Biochemist: A loop phenylalanine sits in this binding site, along with a tyrosine and several arginines. The target is an archaeal thioredoxin domain-containing protein, and the design is a 68-residue minibinder with three helices.

Target: MPEAYGGSIALHDLLRDRIVVLAFYPSPFGMMCGVELKHLKDMYDEFRSAGAEVVGLATNSVPVMSAWRERLDLPFPQLSDLDGAVSSAYGLLLGKEGYLGGRCNRAVVIVDRDGIIRYRWIASDVIQAEEPDYDEVLEACRNISAALTSSPSPADSTR

Starting binder: SIPGESPEARAKREALAEKVIAGYHRGLDRAASVKDVYRAVDEFLRVVRKKFPEEKKRAAFYEHTGKI

Predicted structure:
Amino acid sequence: MPEAYGGSIALHDLLRDRIVVLAFYPSPFGMMCGVELKHLKDMYDEFRSAGAEVVGLATNSVPVMSAWRERLDLPFPQLSDLDGAVSSAYGLLLGKEGYLGGRCNRAVVIVDRDGIIRYRWIASDVIQAEEPDYDEVLEACRNISAALTSSPSPADSTR
Amino acid sequence: SIPGESPEARAKREALAEKVIAGYHRGLDRAASVKDVYRAVDEFLRVVRKKFPEEKKRAAFYEHTGKI
Repeated sequence: MPEAYGGSIALHDLLRDRIVVLAFYPSPFGMMCGVELKHLKDMYDEFRSAGAEVVGLATNSVPVMSAWRERLDLPFPQLSDLDGAVSSAYGLLLGKEGYLGGRCNRAVVIVDRDGIIRYRWIASDVIQAEEPDYDEVLEACRNISAALTSSPSPADSTR
Repeated sequence: SIPGESPEARAKREALAEKVIAGYHRGLDRAASVKDVYRAVDEFLRVVRKKFPEEKKRAAFYEHTGKI
């Protein structure tokens, strides 16, 4: 999977041993982007209790993502996907035309520590005031955590 | 949206709004520091007030672009 950075924080390091909620959005300092991230902030302790980290991503530079995190006082990283590689790998990179050219769609993707997508919500139209079902996102994290403790390993399934 | 606005007037206003957002995004892309980012945000707010001086048009701007 392609890399994204927020200062010294790398996406792959976050994925090593935890569930990650990836919150993609098209425009730092945008109103709906702020509404979404503040809602995730309000629920952050519940995500952490479910074994998940929360990460925001946009196709902006590290200084922009750093200022954005500071502006909202977020307890979770905002990673720069400046070249759009992560967004593209998830099918979320918007086309190059228009005022959102080179930006990503609004989406929430939950990835387990093996890099497997276990949940996906993608806005049907990036310029509509759409939000994910935040309780559904949290419940998906809880289900992934529960499944990890009950999933047989190859050794367990052969026993 | 603005009540009573023709489709042509709406399209023109929305095209201007998108142009303003594109300029703002270029400002963010050029910022080299957190201080520069806040300067770009301040410039954006000034441009919005200049291009959409009427409160209704400015509210419609934020409604249109705030869905991002």

Structural biologist: Every structure and binding outcome here is computed by a predictive model, and none is measured. That phenylalanine is the target's Phe29, which meets the binder's second helix. The first helix lies against target Tyr99, and the binder's tail reaches target Met32 and Arg106. Each round changes the parent, meaning the best binder so far.

Biochemist: Start with p.Tyr24Lys + p.Val37Trp. Binder Tyr24 grazes target Pro28 and Phe29, while Val37 nestles among target Phe29, Pro63, Val64 and Ala67. Is the predicted interaction likely to be reinforced?

Structural biologist: No, it is predicted to be badly undermined, with no reliable bound arrangement. Tryptophan is probably too large for the valine's niche, though the lysine may contribute.

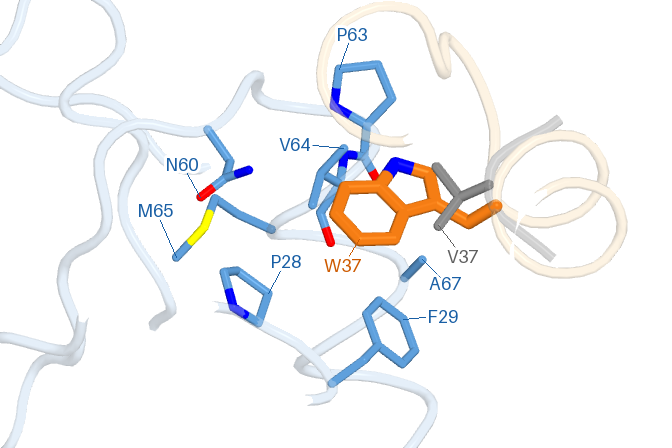
p.Val37Trp overlaid on the parent's pose, with the old side chain gray, the new one orange, and target residues including Phe29, Pro63 and Val64 blue. Throughout, dashed lines are the polar contacts of just the one model drawn; the text counts only contacts that most of the models share.

Biochemist: Take p.His25Glu + p.Gly66Asn. His25 hydrogen-bonds to target Ser27 and the Tyr99 backbone and leans on Arg103; binder Gly66 shares a backbone hydrogen bond with target Met32. Stronger or weaker in the model?

Structural biologist: Much weaker, by prediction, and no convincing complex emerges. Glutamate may fail to replace histidine's interactions, or asparagine may hinder a backbone shape that glycine allows.

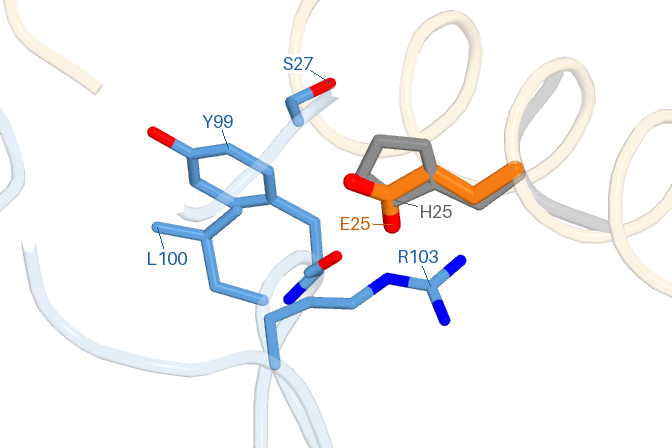
p.His25Glu overlaid on the parent's pose, near target Ser27, Tyr99 and Arg103.

Biochemist: Could p.Leu28Glu + p.Ser33Asp boost modelled binding? Leu28 skims target Pro28, Asn60 and Val64, and the binder's loop residue Ser33 just reaches target Pro63.

Structural biologist: No, predicted binding drops sharply, and the binder's placement becomes uncertain. Carboxylates are costly to strip of water, which likely matters beside this largely nonpolar patch.

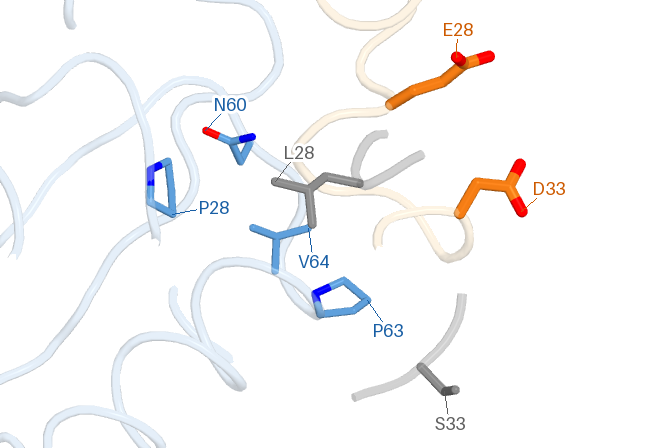
p.Leu28Glu + p.Ser33Asp overlaid on the parent's pose, near target Pro28, Pro63 and Val64.

Biochemist: In p.Asp29Gly + p.Ala31Val, the original aspartate forms a salt bridge with target Arg103, and the loop alanine brushes target Ser61. Gain, loss or neutral?

Structural biologist: A large predicted loss, without a dependable pose. Glycine removes the charge pairing and may loosen the first helix, while valine could crowd the loop.

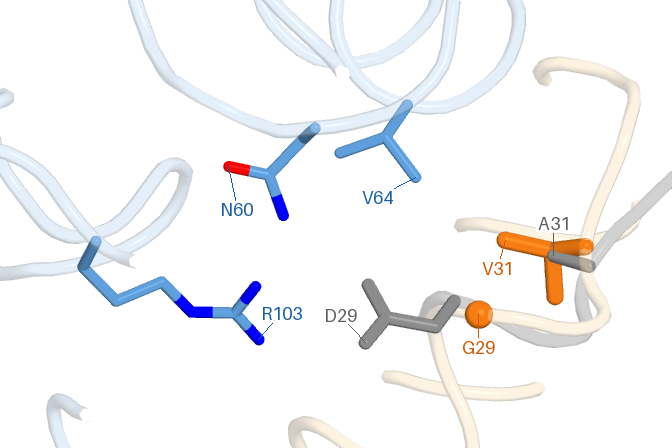
p.Asp29Gly + p.Ala31Val overlaid on the parent's pose, near target Asn60, Val64 and Arg103.

Biochemist: Would p.Val37Thr + p.Ile68Val raise or lower the expected affinity? Val37 occupies its niche, and the terminal Ile68 rests against target Pro26, Ser27 and Leu100, its backbone hydrogen-bonded to Arg106.

Structural biologist: Neither; predicted binding is about level, so the starting design remains the parent. Thr37 keeps target Phe29, Val64 and Ala67. Val68 gives up target Leu100 and Arg106 but bonds to the Met31 backbone, while neighboring tail contacts slip. These modest substitutions seem to rearrange contacts without benefit.

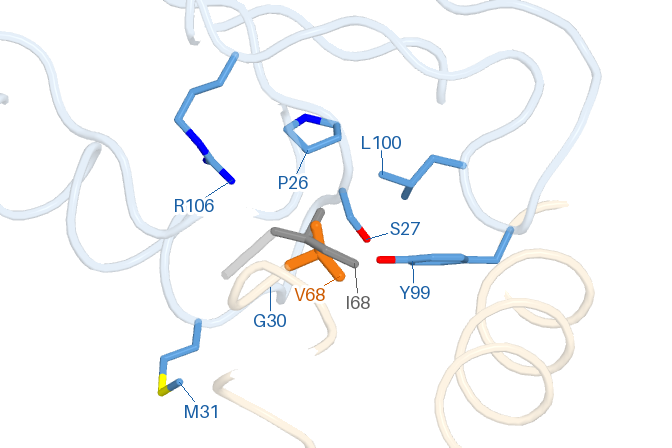
p.Ile68Val beside target Pro26, Ser27, Met31 and Leu100.

Biochemist: What is the net effect of p.Ala31Gly + p.Ile68Ala? Ala31 has only that glancing contact, whereas Ile68 sits against target Pro26, Ser27 and Leu100.

Structural biologist: A heavy net loss in modelled binding, with no clear docking position. Alanine may be too small where valine suffices, and glycine may make the loop too flexible.

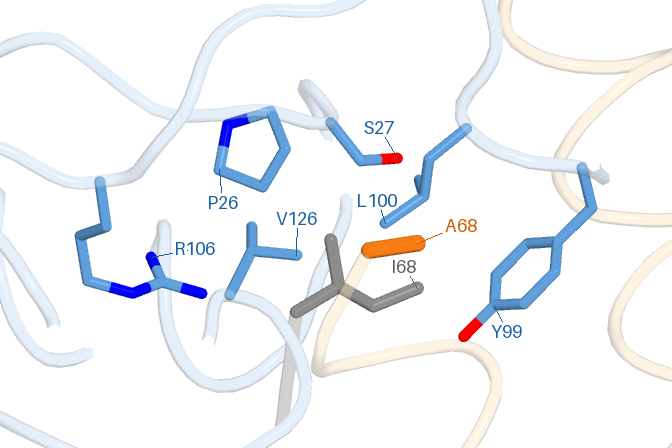
p.Ile68Ala overlaid on the parent's pose, near target Pro26, Ser27 and Leu100.

Biochemist: Is p.Tyr24Leu + p.Tyr38Phe expected to reinforce the interaction? Tyr24 hardly reaches the target, while Tyr38 lies on target Ala67 and hydrogen-bonds to its backbone and to Glu70.

Structural biologist: No, the prediction has it severely undermined, with no trustworthy complex. Phenylalanine lacks the hydroxyl behind those bonds, a plausible cause, although this pair cannot separate the changes.

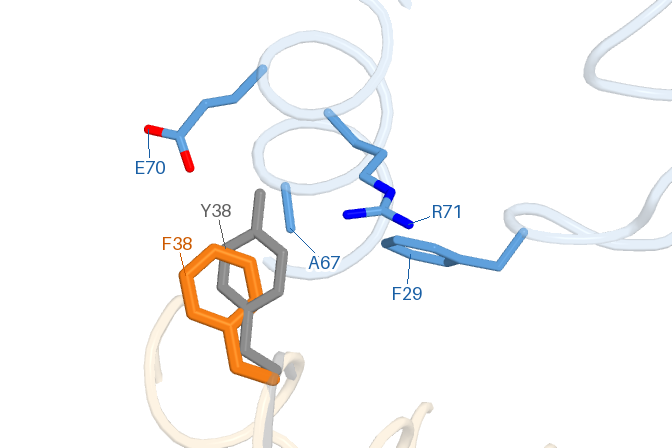
p.Tyr38Phe overlaid on the parent's pose, near target Ala67, Glu70 and Arg71.

Biochemist: Then p.Tyr24His + p.Asp29Arg replaces the ring grazing target Pro28 and Phe29, and the acid paired with target Arg103. Is it predicted to be a stronger or weaker binder?

Structural biologist: Far weaker in the model, which cannot place it with confidence. The likeliest reason is that an attraction becomes a repulsion between arginines.

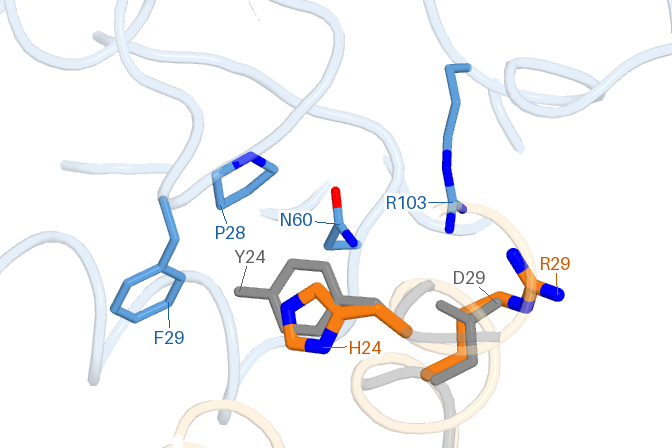
p.Tyr24His + p.Asp29Arg overlaid on the parent's pose, near target Pro28, Phe29 and Arg103.

Biochemist: Could p.Tyr24Ala + p.Val41Phe boost predicted binding? Both original residues meet target Phe29, the tyrosine faintly and the valine directly.

Structural biologist: No, computed binding falls steeply, leaving no credible pose. A ring at binder position 41 may crowd target Phe29, and alanine may leave a cavity between the binder's helices.

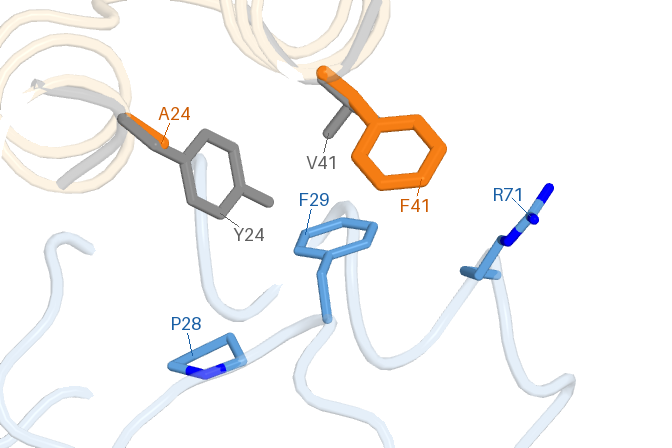
p.Tyr24Ala + p.Val41Phe overlaid on the parent's pose, near target Pro28, Phe29 and Arg71.

Biochemist: How would you label p.His64Phe + p.Thr65Phe, in the third helix? His64 only brushes target Tyr99, and Thr65 has no consistent partner.

Structural biologist: A large predicted gain, and this becomes the parent. Phe64 presses against target Tyr99, and Phe65 covers target Gly30 and Met31. Binder Lys67 gains a backbone hydrogen bond to target Ala129 and loses its bond to Arg106, while binder Gly66 releases target Met32. The rings probably bury surface that the polar residues leave open, though their separate shares are unknown.

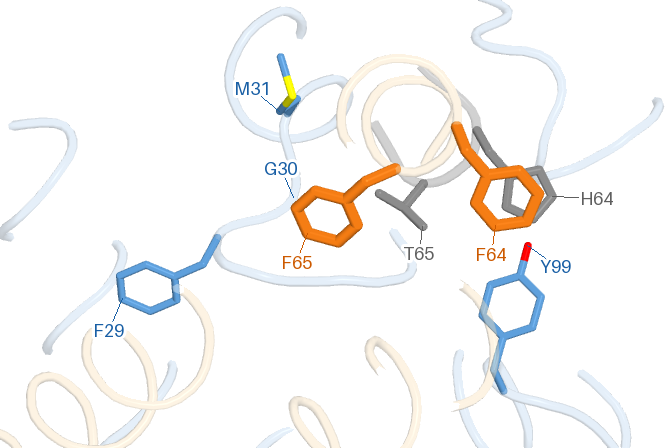
p.His64Phe + p.Thr65Phe beside target Gly30, Met31 and Tyr99.

Biochemist: On that parent, would p.Tyr24Leu + p.Val37Thr raise or lower computed binding? Tyr24 is at the fringe of target Phe29, and Val37 contacts target Phe29, Pro63, Val64 and Ala67.

Structural biologist: Raise it greatly, by prediction, so both changes carry forward. Leu24 makes no steady target contact and Thr37 loses target Pro63, but binder Leu28 now settles on target Phe29 and Val64, and Ile68 adds a backbone bond to target Cys33. I infer a better overall seating. Neither change brings a gain in its earlier pairing, so context seems to matter.

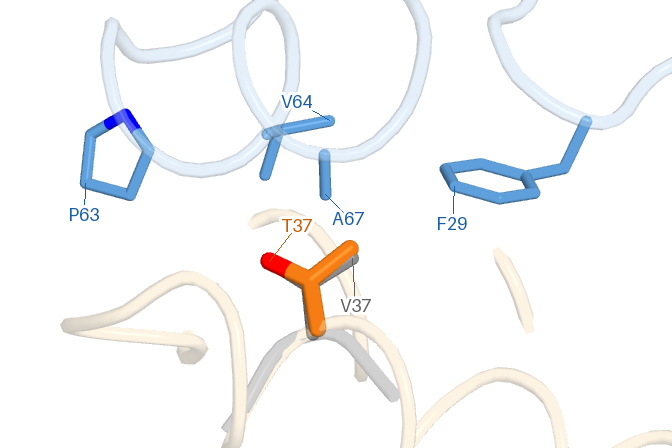
p.Val37Thr beside target Phe29, Pro63, Val64 and Ala67.

Biochemist: What is the net effect of p.His25Asp + p.Thr37Ile? His25 hydrogen-bonds to target Ser27 and Tyr99, and Thr37 fits against target Phe29, Val64 and Ala67.

Structural biologist: A large net loss is predicted, with the bound arrangement unresolved. Both acids tried at binder position 25 accompany losses, suggesting that negative charge suits it poorly, but isoleucine could also overfill the threonine's niche.

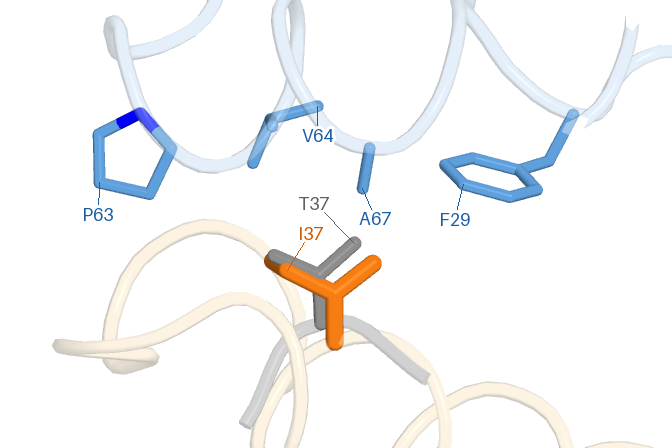
p.Thr37Ile beside target Phe29, Val64 and Ala67.

Biochemist: Is p.Asp29Gln + p.Ala31His likely to reinforce modelled binding? Asp29 still pairs with target Arg103, and Ala31 skims target Ser61 and Val64.

Structural biologist: No, binding is expected to suffer badly, and no reliable pose appears. Neutral glutamine cannot form the salt bridge, and histidine may be too bulky for the loop.

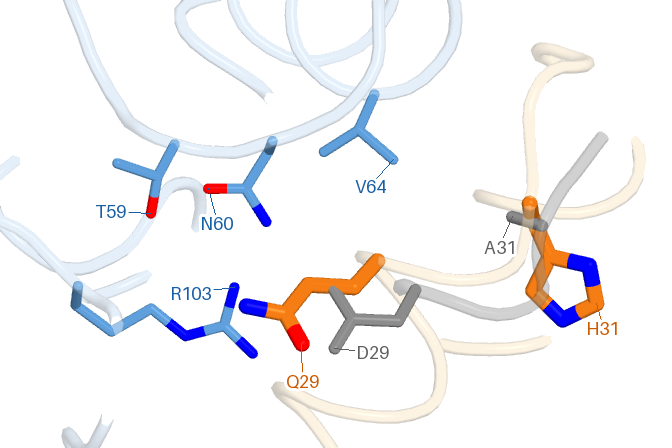
p.Asp29Gln + p.Ala31His overlaid on the parent's pose, near target Asn60, Val64 and Arg103.

Biochemist: Consider p.Phe65Leu + p.Lys67Phe. Phe65 covers target Gly30 and Met31, while Lys67 touches target Ala129 and bonds to its backbone. Is the result expected to be stronger or weaker?

Structural biologist: Much weaker, as modelled. Phe67 lies along target Ile127, Gln128 and Ala129 without that backbone bond, and Leu65 scarcely reaches target Met31. The added packing apparently cannot repay those losses.

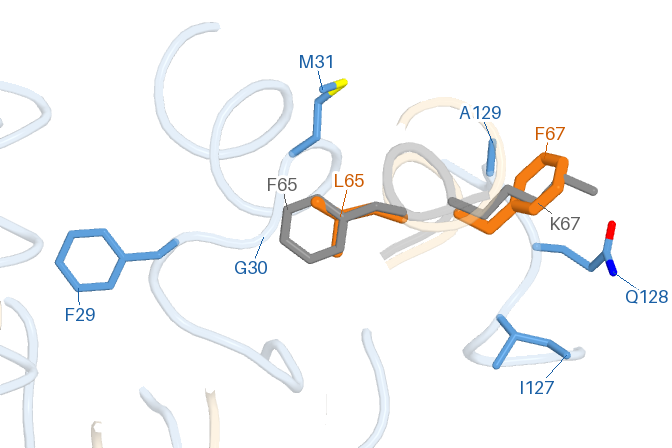
p.Phe65Leu + p.Lys67Phe beside target Gly30, Met31, Ile127 and Ala129.

Biochemist: Could p.Val34Phe + p.Ile68Arg boost computed binding? Val34 rests on target Ala67. Ile68 now touches target Tyr99, with its backbone bonded to Met32, Cys33 and Arg106.

Structural biologist: No, predicted binding is greatly reduced, with no convincing placement. Arginine brings positive charge near target Arg106, and phenylalanine may collide with the target's helix; either could be responsible.

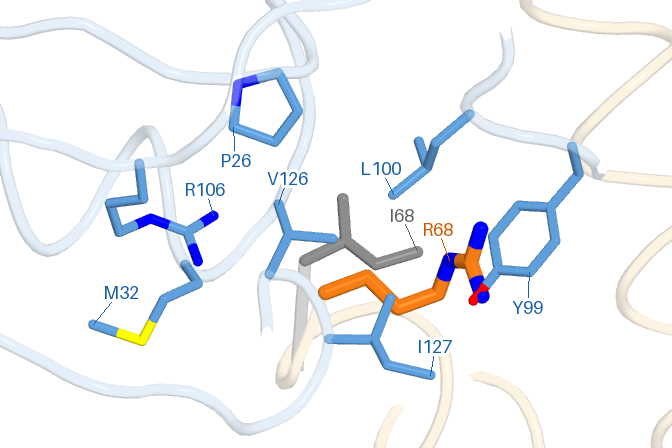
p.Ile68Arg overlaid on the parent's pose, near target Met32, Tyr99 and Arg106.

Biochemist: And p.His25Ile + p.Val41Leu? His25 has its hydrogen bonds to target Ser27 and Tyr99, and Val41 sits against target Phe29. Gain, loss or neutral?

Structural biologist: About neutral in the prediction, so the parent stays. Ile25 loses those bonds but still touches target Tyr99, which binder Phe64 lets go. Leu41 reaches target Arg71 as well as Phe29. The histidine's bonds thus seem replaceable, perhaps because nonpolar packing compensates.

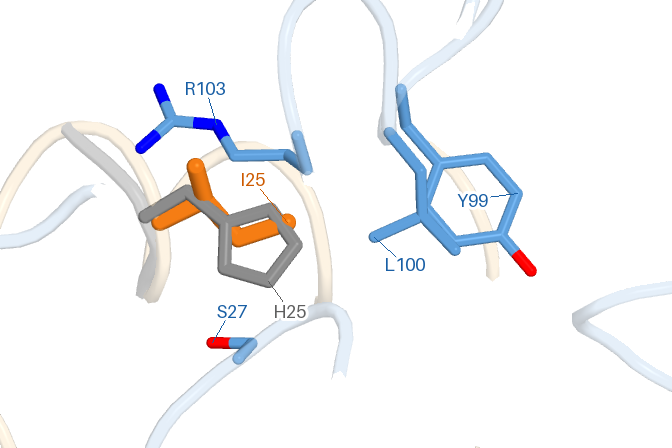
p.His25Ile beside target Ser27, Tyr99 and Arg103.

Biochemist: Would p.Val34Met + p.Lys67Phe raise or lower predicted binding? The valine contacts target Ala67, and the lysine has its backbone bond to target Ala129.

Structural biologist: Lower it substantially, the model suggests. Met34 spreads over target Ser66, Ala67 and Glu70. Phe67 meets target Ile127 through Ala129, its backbone bonding to Arg106 instead. These broader contacts don't readily explain the drop, although both Phe67 variants lose the bond to target Ala129.

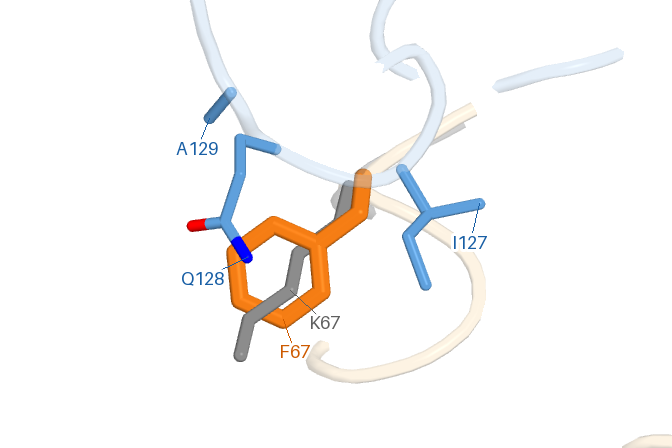
p.Lys67Phe beside target Ile127, Gln128 and Ala129.

Biochemist: What is the net effect of p.Ala31Leu + p.Ile68Leu? Ala31 grazes target Ser61 and Val64, while Ile68 engages target Met32, Cys33, Tyr99 and Arg106.

Structural biologist: A large net loss in computed binding. Leu31 makes only faint contact. Leu68 keeps the bonds to target Cys33 and Arg106 but shifts onto Pro26, Ser27 and Leu100, and binder Gly66 takes over the bond to target Met32. The contacts offer no clear cause.

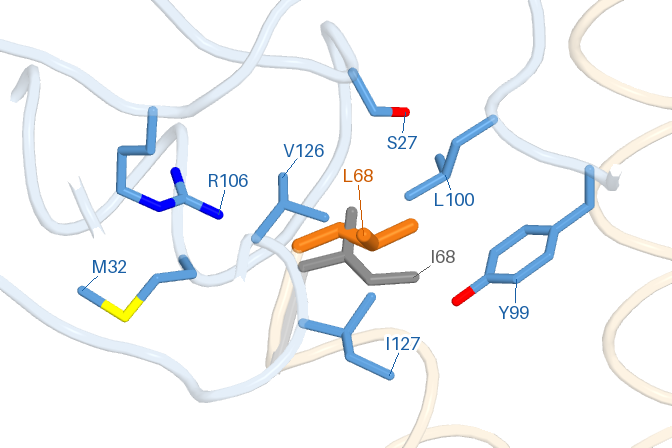
p.Ile68Leu beside target Ser27, Met32, Leu100 and Arg106.

Biochemist: Does p.Glu18Val + p.Phe65Asn reinforce the modelled interaction? Glu18 leans on target Tyr99, and Phe65 on target Gly30 and Met31.

Structural biologist: No, it is predicted to weaken, though less drastically. Val18 keeps target Tyr99, but binder Phe64 loses it, and Asn65 finds no lasting partner. Uncovering target Gly30 and Met31 is the likely cost, consistent with the Leu65 variant.

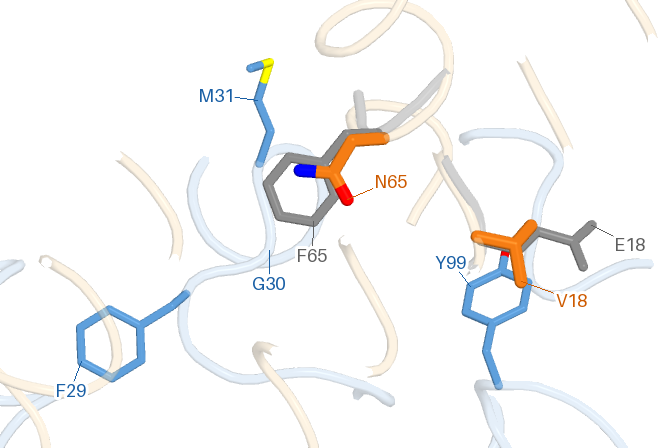
p.Glu18Val + p.Phe65Asn beside target Gly30, Met31 and Tyr99.

Biochemist: Which design comes out best overall?

Structural biologist: The one carrying p.Tyr24Leu + p.Val37Thr + p.His64Phe + p.Thr65Phe. It is predicted to bind far better than the start, with a confidently modelled interface.

Its sequence: SIPGESPEARAKREALAEKVIAGLHRGLDRAASVKDTYRAVDEFLRVVRKKFPEEKKRAAFYEFFGKI

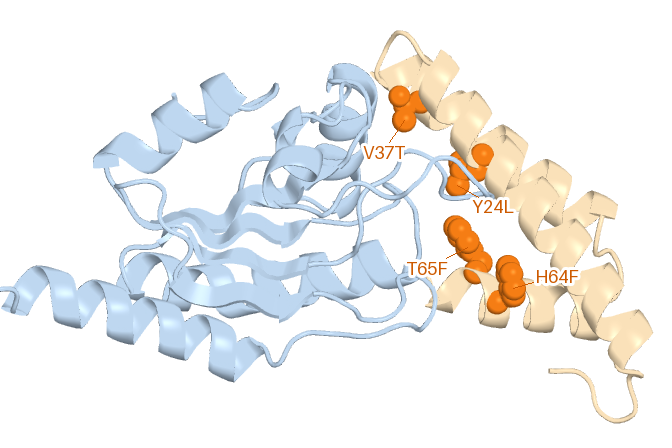
The whole final complex, with the target pale blue, the binder pale orange, and side chains that differ from the start as orange spheres.

Biochemist: So what does this target want from a binder?

Structural biologist: The predictions favor snug cover for its aromatic residues. Around target Phe29, that means the binder's Leu28, a compact threonine or valine at 37, and valine or leucine at 41. Around target Tyr99, it means binder Glu18, Ile21 and Phe64, with histidine or possibly isoleucine at 25. Binder position 65 seems to need a ring over target Gly30 and Met31, and Leu24 may help indirectly alongside Thr37.

They also favor keeping the polar anchors: binder Asp29 against target Arg103, the binder's Tyr38 hydroxyl against target Ala67 and Glu70, and the backbone of binder Lys67 and Ile68 against target Ala129, Met32, Cys33 and Arg106.

In the binder, they disfavor acids at 25 or 28, loss of the negative charge at 29, larger residues at 34 or 37, phenylalanine at 41 or 67, replacing Ala31, and alanine, arginine or leucine at 68. Every change comes paired with another, so each of these single-position preferences remains an inference.